Designing a nanobody against DNA polymerase III subunit chi

Target, DNA polymerase III subunit chi from Rhodocyclales: MTEVNCYHDQPDRLTQAVRLAALAWERRKPITFFIPDPARAEAFDKALWANDPLSFIPHCHSNSAEADRTLIIITDNLDVVQQDELLVNLADEVPAGFARYQRLFEIVTRHDDDKATARERMAFYKDRGYPITYRKSN

Starting nanobody, numbered sequentially along the chain: QVQLQESGGGLVQPGGSLRLSCAASGSISGILFMGWYRQAPGKQREPVAISSSDGSTKYAEPVKGRFTISRDNAQNKVYLQMNSLKPEDTAVYYCWLIDASTGRLSWGQGTQVTVSS

Co-folded model of the target and the binder:
Amino acid sequence: MTEVNCYHDQPDRLTQAVRLAALAWERRKPITFFIPDPARAEAFDKALWANDPLSFIPHCHSNSAEADRTLIIITDNLDVVQQDELLVNLADEVPAGFARYQRLFEIVTRHDDDKATARERMAFYKDRGYPITYRKSN
Amino acid sequence: QVQLQESGGGLVQPGGSLRLSCAASGSISGILFMGWYRQAPGKQREPVAISSSDGSTKYAEPVKGRFTISRDNAQNKVYLQMNSLKPEDTAVYYCWLIDASTGRLSWGQGTQVTVSS
Repeated sequence: MTEVNCYHDQPDRLTQAVRLAALAWERRKPITFFIPDPARAEAFDKALWANDPLSFIPHCHSNSAEADRTLIIITDNLDVVQQDELLVNLADEVPAGFARYQRLFEIVTRHDDDKATARERMAFYKDRGYPITYRKSN
Repeated sequence: QVQLQESGGGLVQPGGSLRLSCAASGSISGILFMGWYRQAPGKQREPVAISSSDGSTKYAEPVKGRFTISRDNAQNKVYLQMNSLKPEDTAVYYCWLIDASTGRLSWGQGTQVTVSS
């Protein structure tokens, strides 16, 4: 059963998402970022570029020819992704198909609009009996 | 909605300097990153520089030591000081920012920089 890890009270979603990508890359673990909003996907791409002045963290979209050899995948559709270990949600909805992943990371910020949609997602996981662990930053 | 306005582009001789400006207006809850991209004719857009909210900066290798990004948080502006310009720096330069609360990126319309004798 998918384990839900919720990073709460964050100043923004993007900073914690980049930390998770960097950690997964360091450990050579596959990780999927669910980002159906193109403006958020572009923002995540830019933030990854800024993360490390000495190295570049390889990543691509699930529709890229490089997807089957890339550890960090950005997608708007989990059905076309081969990975099943680590999932990060950067959408406002529960990702369709999340349950095949071993672990799902949710990031909840202090902003009122974000908290409102995050409450709906967290209620969804709780009502269905998914184990939830609340975390501070790494 | 966030709107970005670039200025300061133009024609300059090799070895010259230009300063680009980008002003952000509209509904901005906070700026996590601001930066510059460029696109030369027939090439893909490429990163140039980024400024993070913590004051850190990063530059693409072709521009390191020649370009300097800075920001004015009080006026919601970002600048790109471009020194020792080369013909290969000829491109349309785009400003962008990331809003902290939404995590969404917004683009400017671009400003042309032409380095030619």

All structures and binding outcomes here are computed predictions, not measurements.

1. Would G103M+R104L hurt the binder's grip on the target? Prediction: yes, severely. In CDR3, Gly103 only grazes the target, whereas Met103 reaches target Arg13, Leu14, Arg40 and Leu90. However, Leu104 cannot keep Arg104's salt bridge to target Asp37, and binder Lys58, Ile98 and Thr102 also lose contacts. Either mutation could be responsible, and the starting design remains the parent.

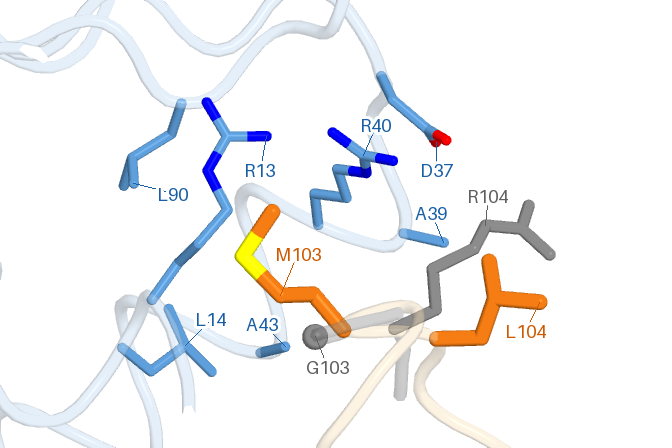
G103M+R104L, with old side chains gray, new ones orange and target residues, including Leu14, Asp37 and Arg40, blue. Only one of the repeated predictions is pictured each time, with dashes for its possible hydrogen bonds; some don't hold up in repeat predictions, and the text doesn't count them.

2. Say we put I50F+R104K into the binder: gain, loss or no real change? Prediction: a large loss. Lys104 preserves the salt bridge to target Asp37. In CDR2, Ile50 packs against target Trp49 and Ala50, but Phe50 keeps only Trp49, and binder Lys58 loses its hydrogen bond to the target Asp52 backbone. The bulky ring is the likelier culprit, though this pair cannot establish that.

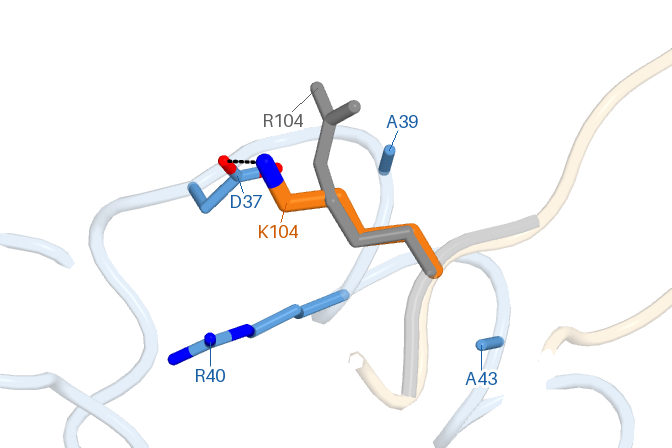
R104K beside target Asp37, Ala39, Arg40 and Ala43.

3. Does I50L+L105Y improve or worsen binding? Prediction: it worsens it greatly. The parent's Leu105, in CDR3, lies against target Glu42, Ala43 and Lys46 and makes a backbone hydrogen bond to Ala39. Tyrosine adds bulk there, while Leu50 changes the branching beside target Trp49. The model cannot place this design reliably, so the cause stays open.

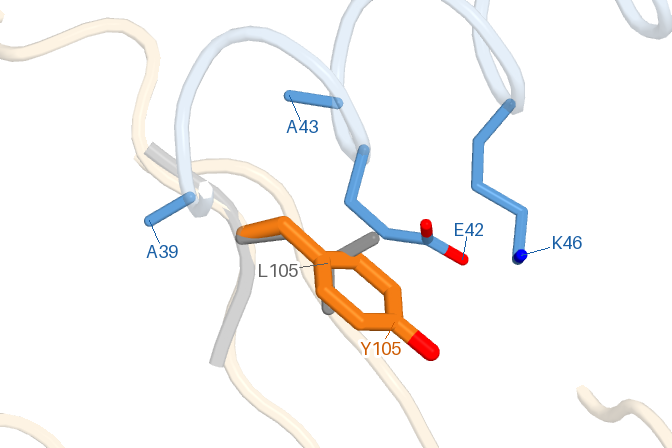
L105Y beside target Ala39, Glu42, Ala43 and Lys46.

4. What is the binding consequence of G103D? Prediction: reduced binding. Unlike glycine, Asp103 hydrogen bonds to the backbone of target Arg13 and Leu14, but it also brings a negative charge close to target Asp12. Repulsion may outweigh the new bonds.

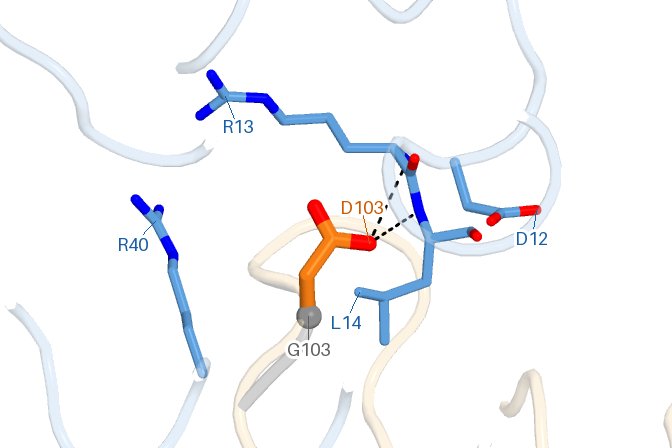
G103D among target Asp12, Arg13, Leu14 and Arg40.

5. How does R104D affect affinity? Prediction: affinity falls sharply. No dependable complex emerges, but the parent suggests a reason. Its Arg104 pairs with target Asp37, and reversing the charge would turn that attraction into repulsion.

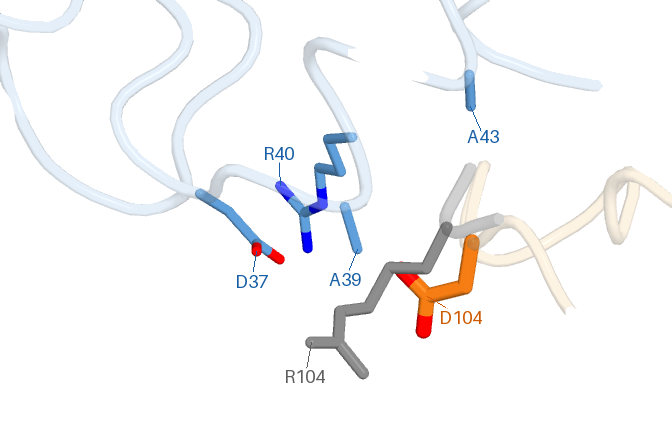
R104D near target Asp37, Ala39 and Arg40.

6. Would S101D+R104D weaken the binder's hold? Prediction: yes, greatly. Ser101 in the parent's CDR3 rests against target His111. Putting aspartate there does not rescue the charge reversal at 104, and the binding arrangement is again uncertain. Since R104D alone is so damaging, we learn little about Asp101.

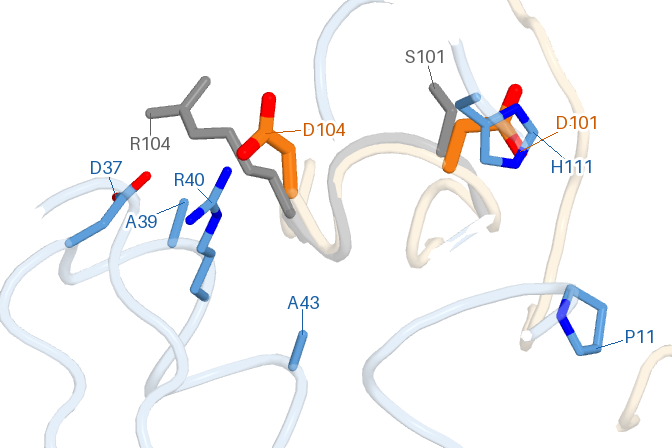
S101D+R104D laid onto the earlier design's pose, near target Asp37, Arg40 and His111.

7. Suppose we introduce A100R+G103S: gain, loss or no real change? Prediction: a gain. Ala100, in CDR3, scarcely reaches target Asp12, while the long, positive Arg100 forms a salt bridge with it. Ser103 adds packing against target Leu14. Either could contribute, and both are carried forward in the new parent.

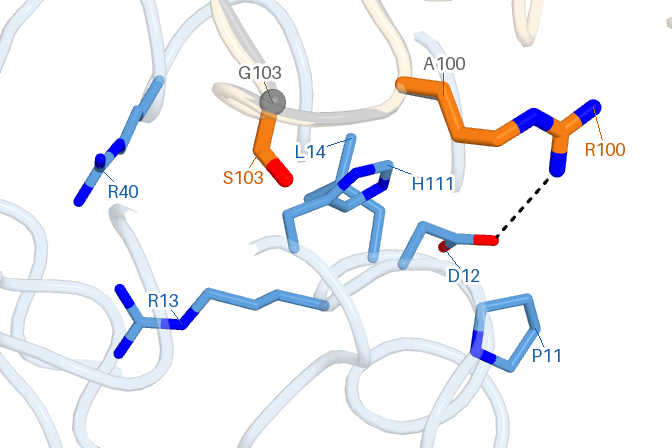
A100R+G103S near target Asp12, Leu14 and His111.

8. Is binding better or worse with I98L+R104S? Prediction: much worse. The parent's Ile98, in CDR3, packs against target Leu14 and Ala43, and leucine would reshape that fit. Serine at 104 is short and uncharged, so it cannot form the salt bridge to target Asp37. Both are plausible costs, but the modelled complex is too uncertain to show either.

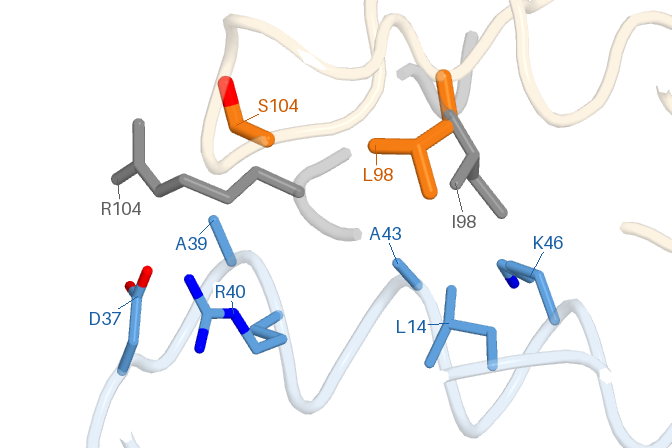
I98L+R104S near target Leu14, Asp37 and Ala43.

9. What does S103V mean for binding? Prediction: reduced binding. Val103 keeps serine's contact with target Leu14 and adds one with Arg40, so the contacts alone do not explain the decline. A branched side chain may crowd this spot or strain the loop.

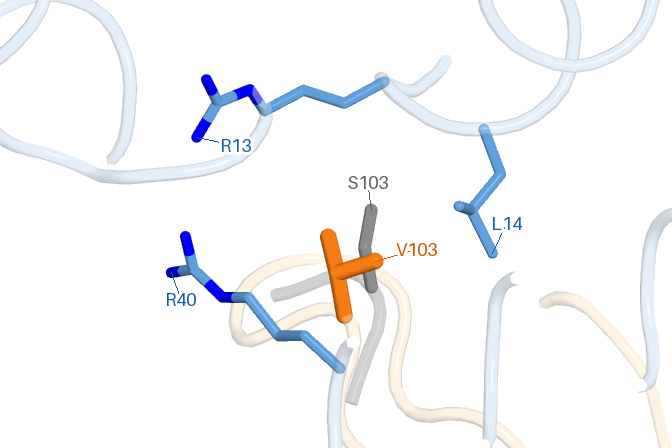
S103V beside target Arg13, Leu14 and Arg40.

10. What effect does Y59H+I98L have on affinity? Prediction: a large decrease. Tyr59, in CDR2, only brushes target Trp49, whereas Ile98 sits against target Leu14 and Ala43. This design has no trustworthy placement on the target. I98L has now appeared in two heavy losses, which makes it suspect, but neither tests it alone.

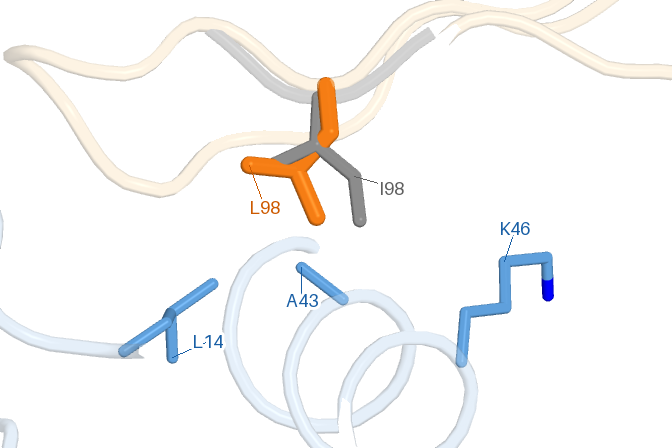
I98L near target Leu14, Ala43 and Lys46.

11. Would I28L+S103G loosen the binder's grip? Prediction: no, binding should hold steady. Position 28, in CDR1, makes no consistent target contact as either residue. Returning to Gly103 gives up the packing on target Leu14, while binder Trp107 gains packing on target Glu42. This suggests that Arg100 supplies most of the gain in design 7. The parent keeps Ile28 and Ser103.

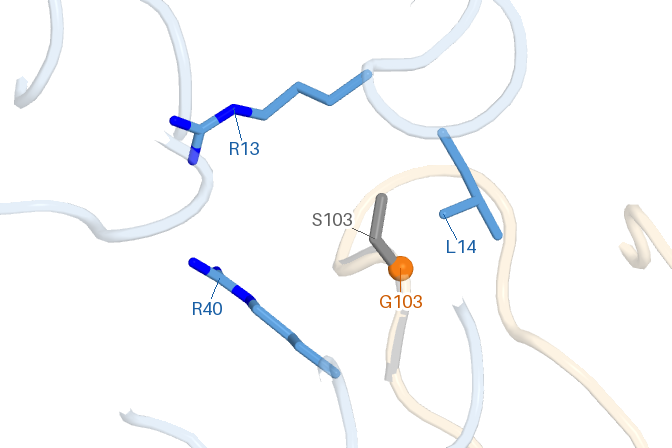
S103G beside target Arg13, Leu14 and Arg40.

12. Say we make L32Y: gain, loss or no real change? Prediction: a loss. Like Leu32, the CDR1 tyrosine packs against target Asp12 and Leu14, and it adds hydrogen bonds to the backbone and side chain of target Thr15. These contacts do not account for the outcome. Perhaps the larger ring fits less comfortably, or its bonds do not repay the cost of shedding water.

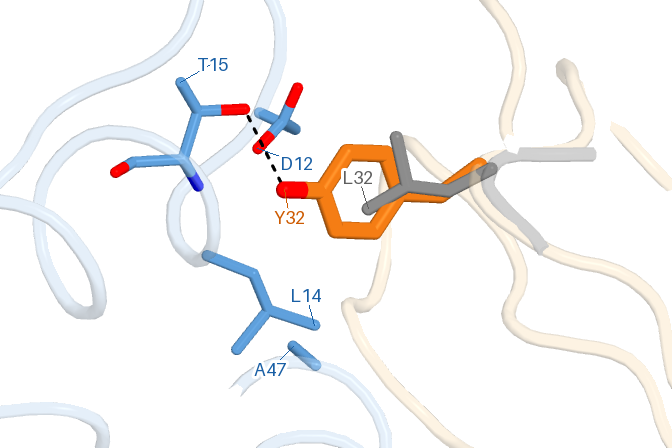
L32Y near target Asp12, Leu14 and Thr15.

13. Does R104F help or harm binding? Prediction: it harms it greatly. Phe104 lies against target Asp37 and Arg40, and binder Ser103 gains contact with Arg40 too, but the salt bridge is gone. Packing appears to be a poor substitute for a positive charge opposite Asp37.

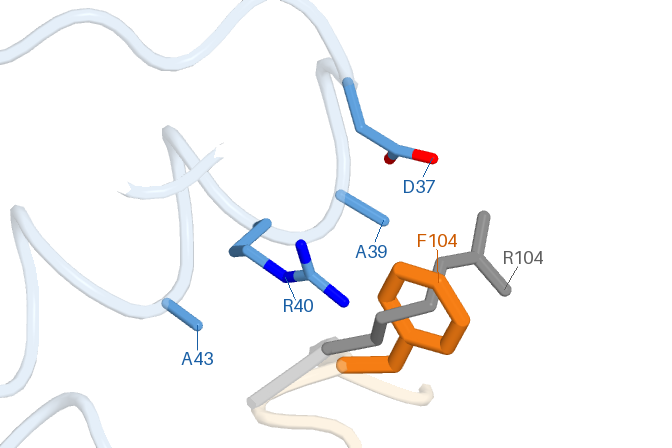
R104F beside target Asp37, Ala39 and Arg40.

14. What follows for binding from L105F? Prediction: reduced binding. Phe105 retains leucine's backbone hydrogen bond to target Ala39 and its packing on Glu42, Ala43 and Lys46. However, Trp107 in the binder's framework loses its hydrogen bond to Glu42 and its packing on Lys46. The larger ring probably disturbs this neighbor.

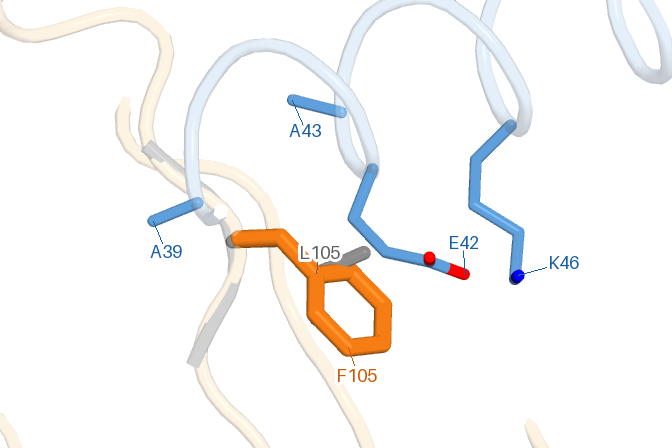
L105F against target Ala39, Glu42, Ala43 and Lys46.

15. How does F33Y change affinity? Prediction: affinity increases. The CDR1 ring still packs against target Ala47 and Ala50, and its new hydroxyl hydrogen bonds to target Asn51. Binder Lys58 also gains packing on target Ala50, a salt bridge with Asp52 and a hydrogen bond to Ser55. Adding a polar group while preserving the ring's fit seems to settle this side of the interface. Tyr33 joins the parent.

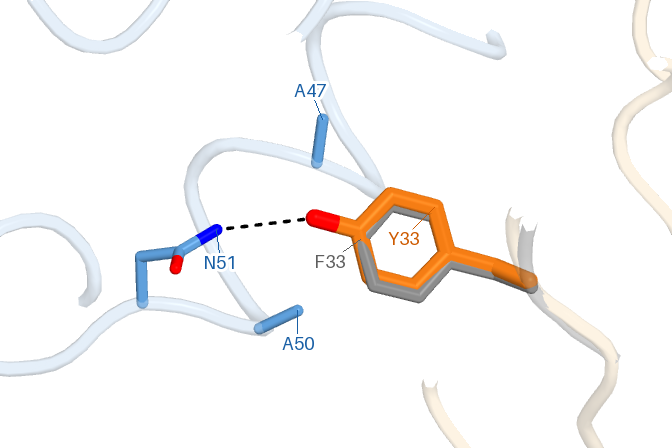
F33Y beside target Ala47, Ala50 and Asn51.

16. Would R104K hurt the binder's hold on the target? Prediction: no, it should stay about the same. Lys104 keeps the salt bridge to target Asp37 and the packing on Ala39, and also touches Arg40. Elsewhere, binder Arg100 gains packing on target Asp12 while binder Lys58 loses it on target Ala50. Positive charge seems to be what matters at 104, which points to I50F as the problem in design 2, although the parent differs. Arg104 stays.

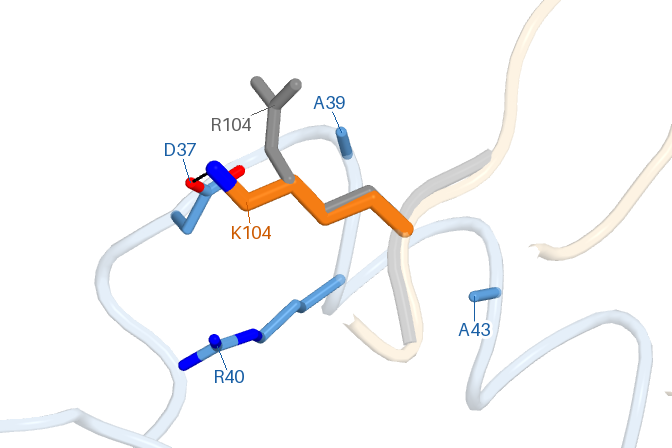
R104K near target Asp37, Ala39 and Arg40.

The best design overall is design 15, which carries F33Y+A100R+G103S. It is predicted to bind far better than the starting nanobody, and its interface is modelled with confidence.

Final sequence: QVQLQESGGGLVQPGGSLRLSCAASGSISGILYMGWYRQAPGKQREPVAISSSDGSTKYAEPVKGRFTISRDNAQNKVYLQMNSLKPEDTAVYYCWLIDRSTSRLSWGQGTQVTVSS

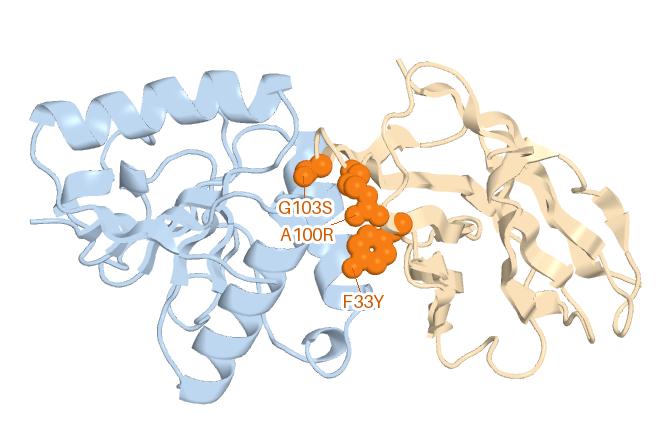
The whole final complex, with the target pale blue, the binder pale orange and side chains that differ from the start as orange spheres.

What does this target want from a binder? The predictions favor positive side chains facing its aspartates: arginine or lysine at binder position 104 for Asp37, Arg100 for Asp12, and Lys58 for Asp52. They also favor Tyr33, whose ring covers target Ala47 and Ala50 while its hydroxyl reaches Asn51.

Around these, the predictions favor keeping the aliphatic side chains: Leu32 and Ile98 against target Leu14, Ile50 against Trp49 and Ala50, and Leu105 against Glu42, Ala43 and Lys46. The evidence for 50 and 98 comes only from paired mutations. Binder Tyr37, Pro47, Trp96, Thr102 and Trp107 also support the modelled interface but are untested. Position 103 does best when small and uncharged, as serine or glycine.

The predictions argue against removing the positive charge at 104, placing aspartate or valine at 103, and putting aromatic rings at 32, 105 and probably 50. Extra contacts alone are a poor guide, since several designs add them and are still predicted to bind more weakly.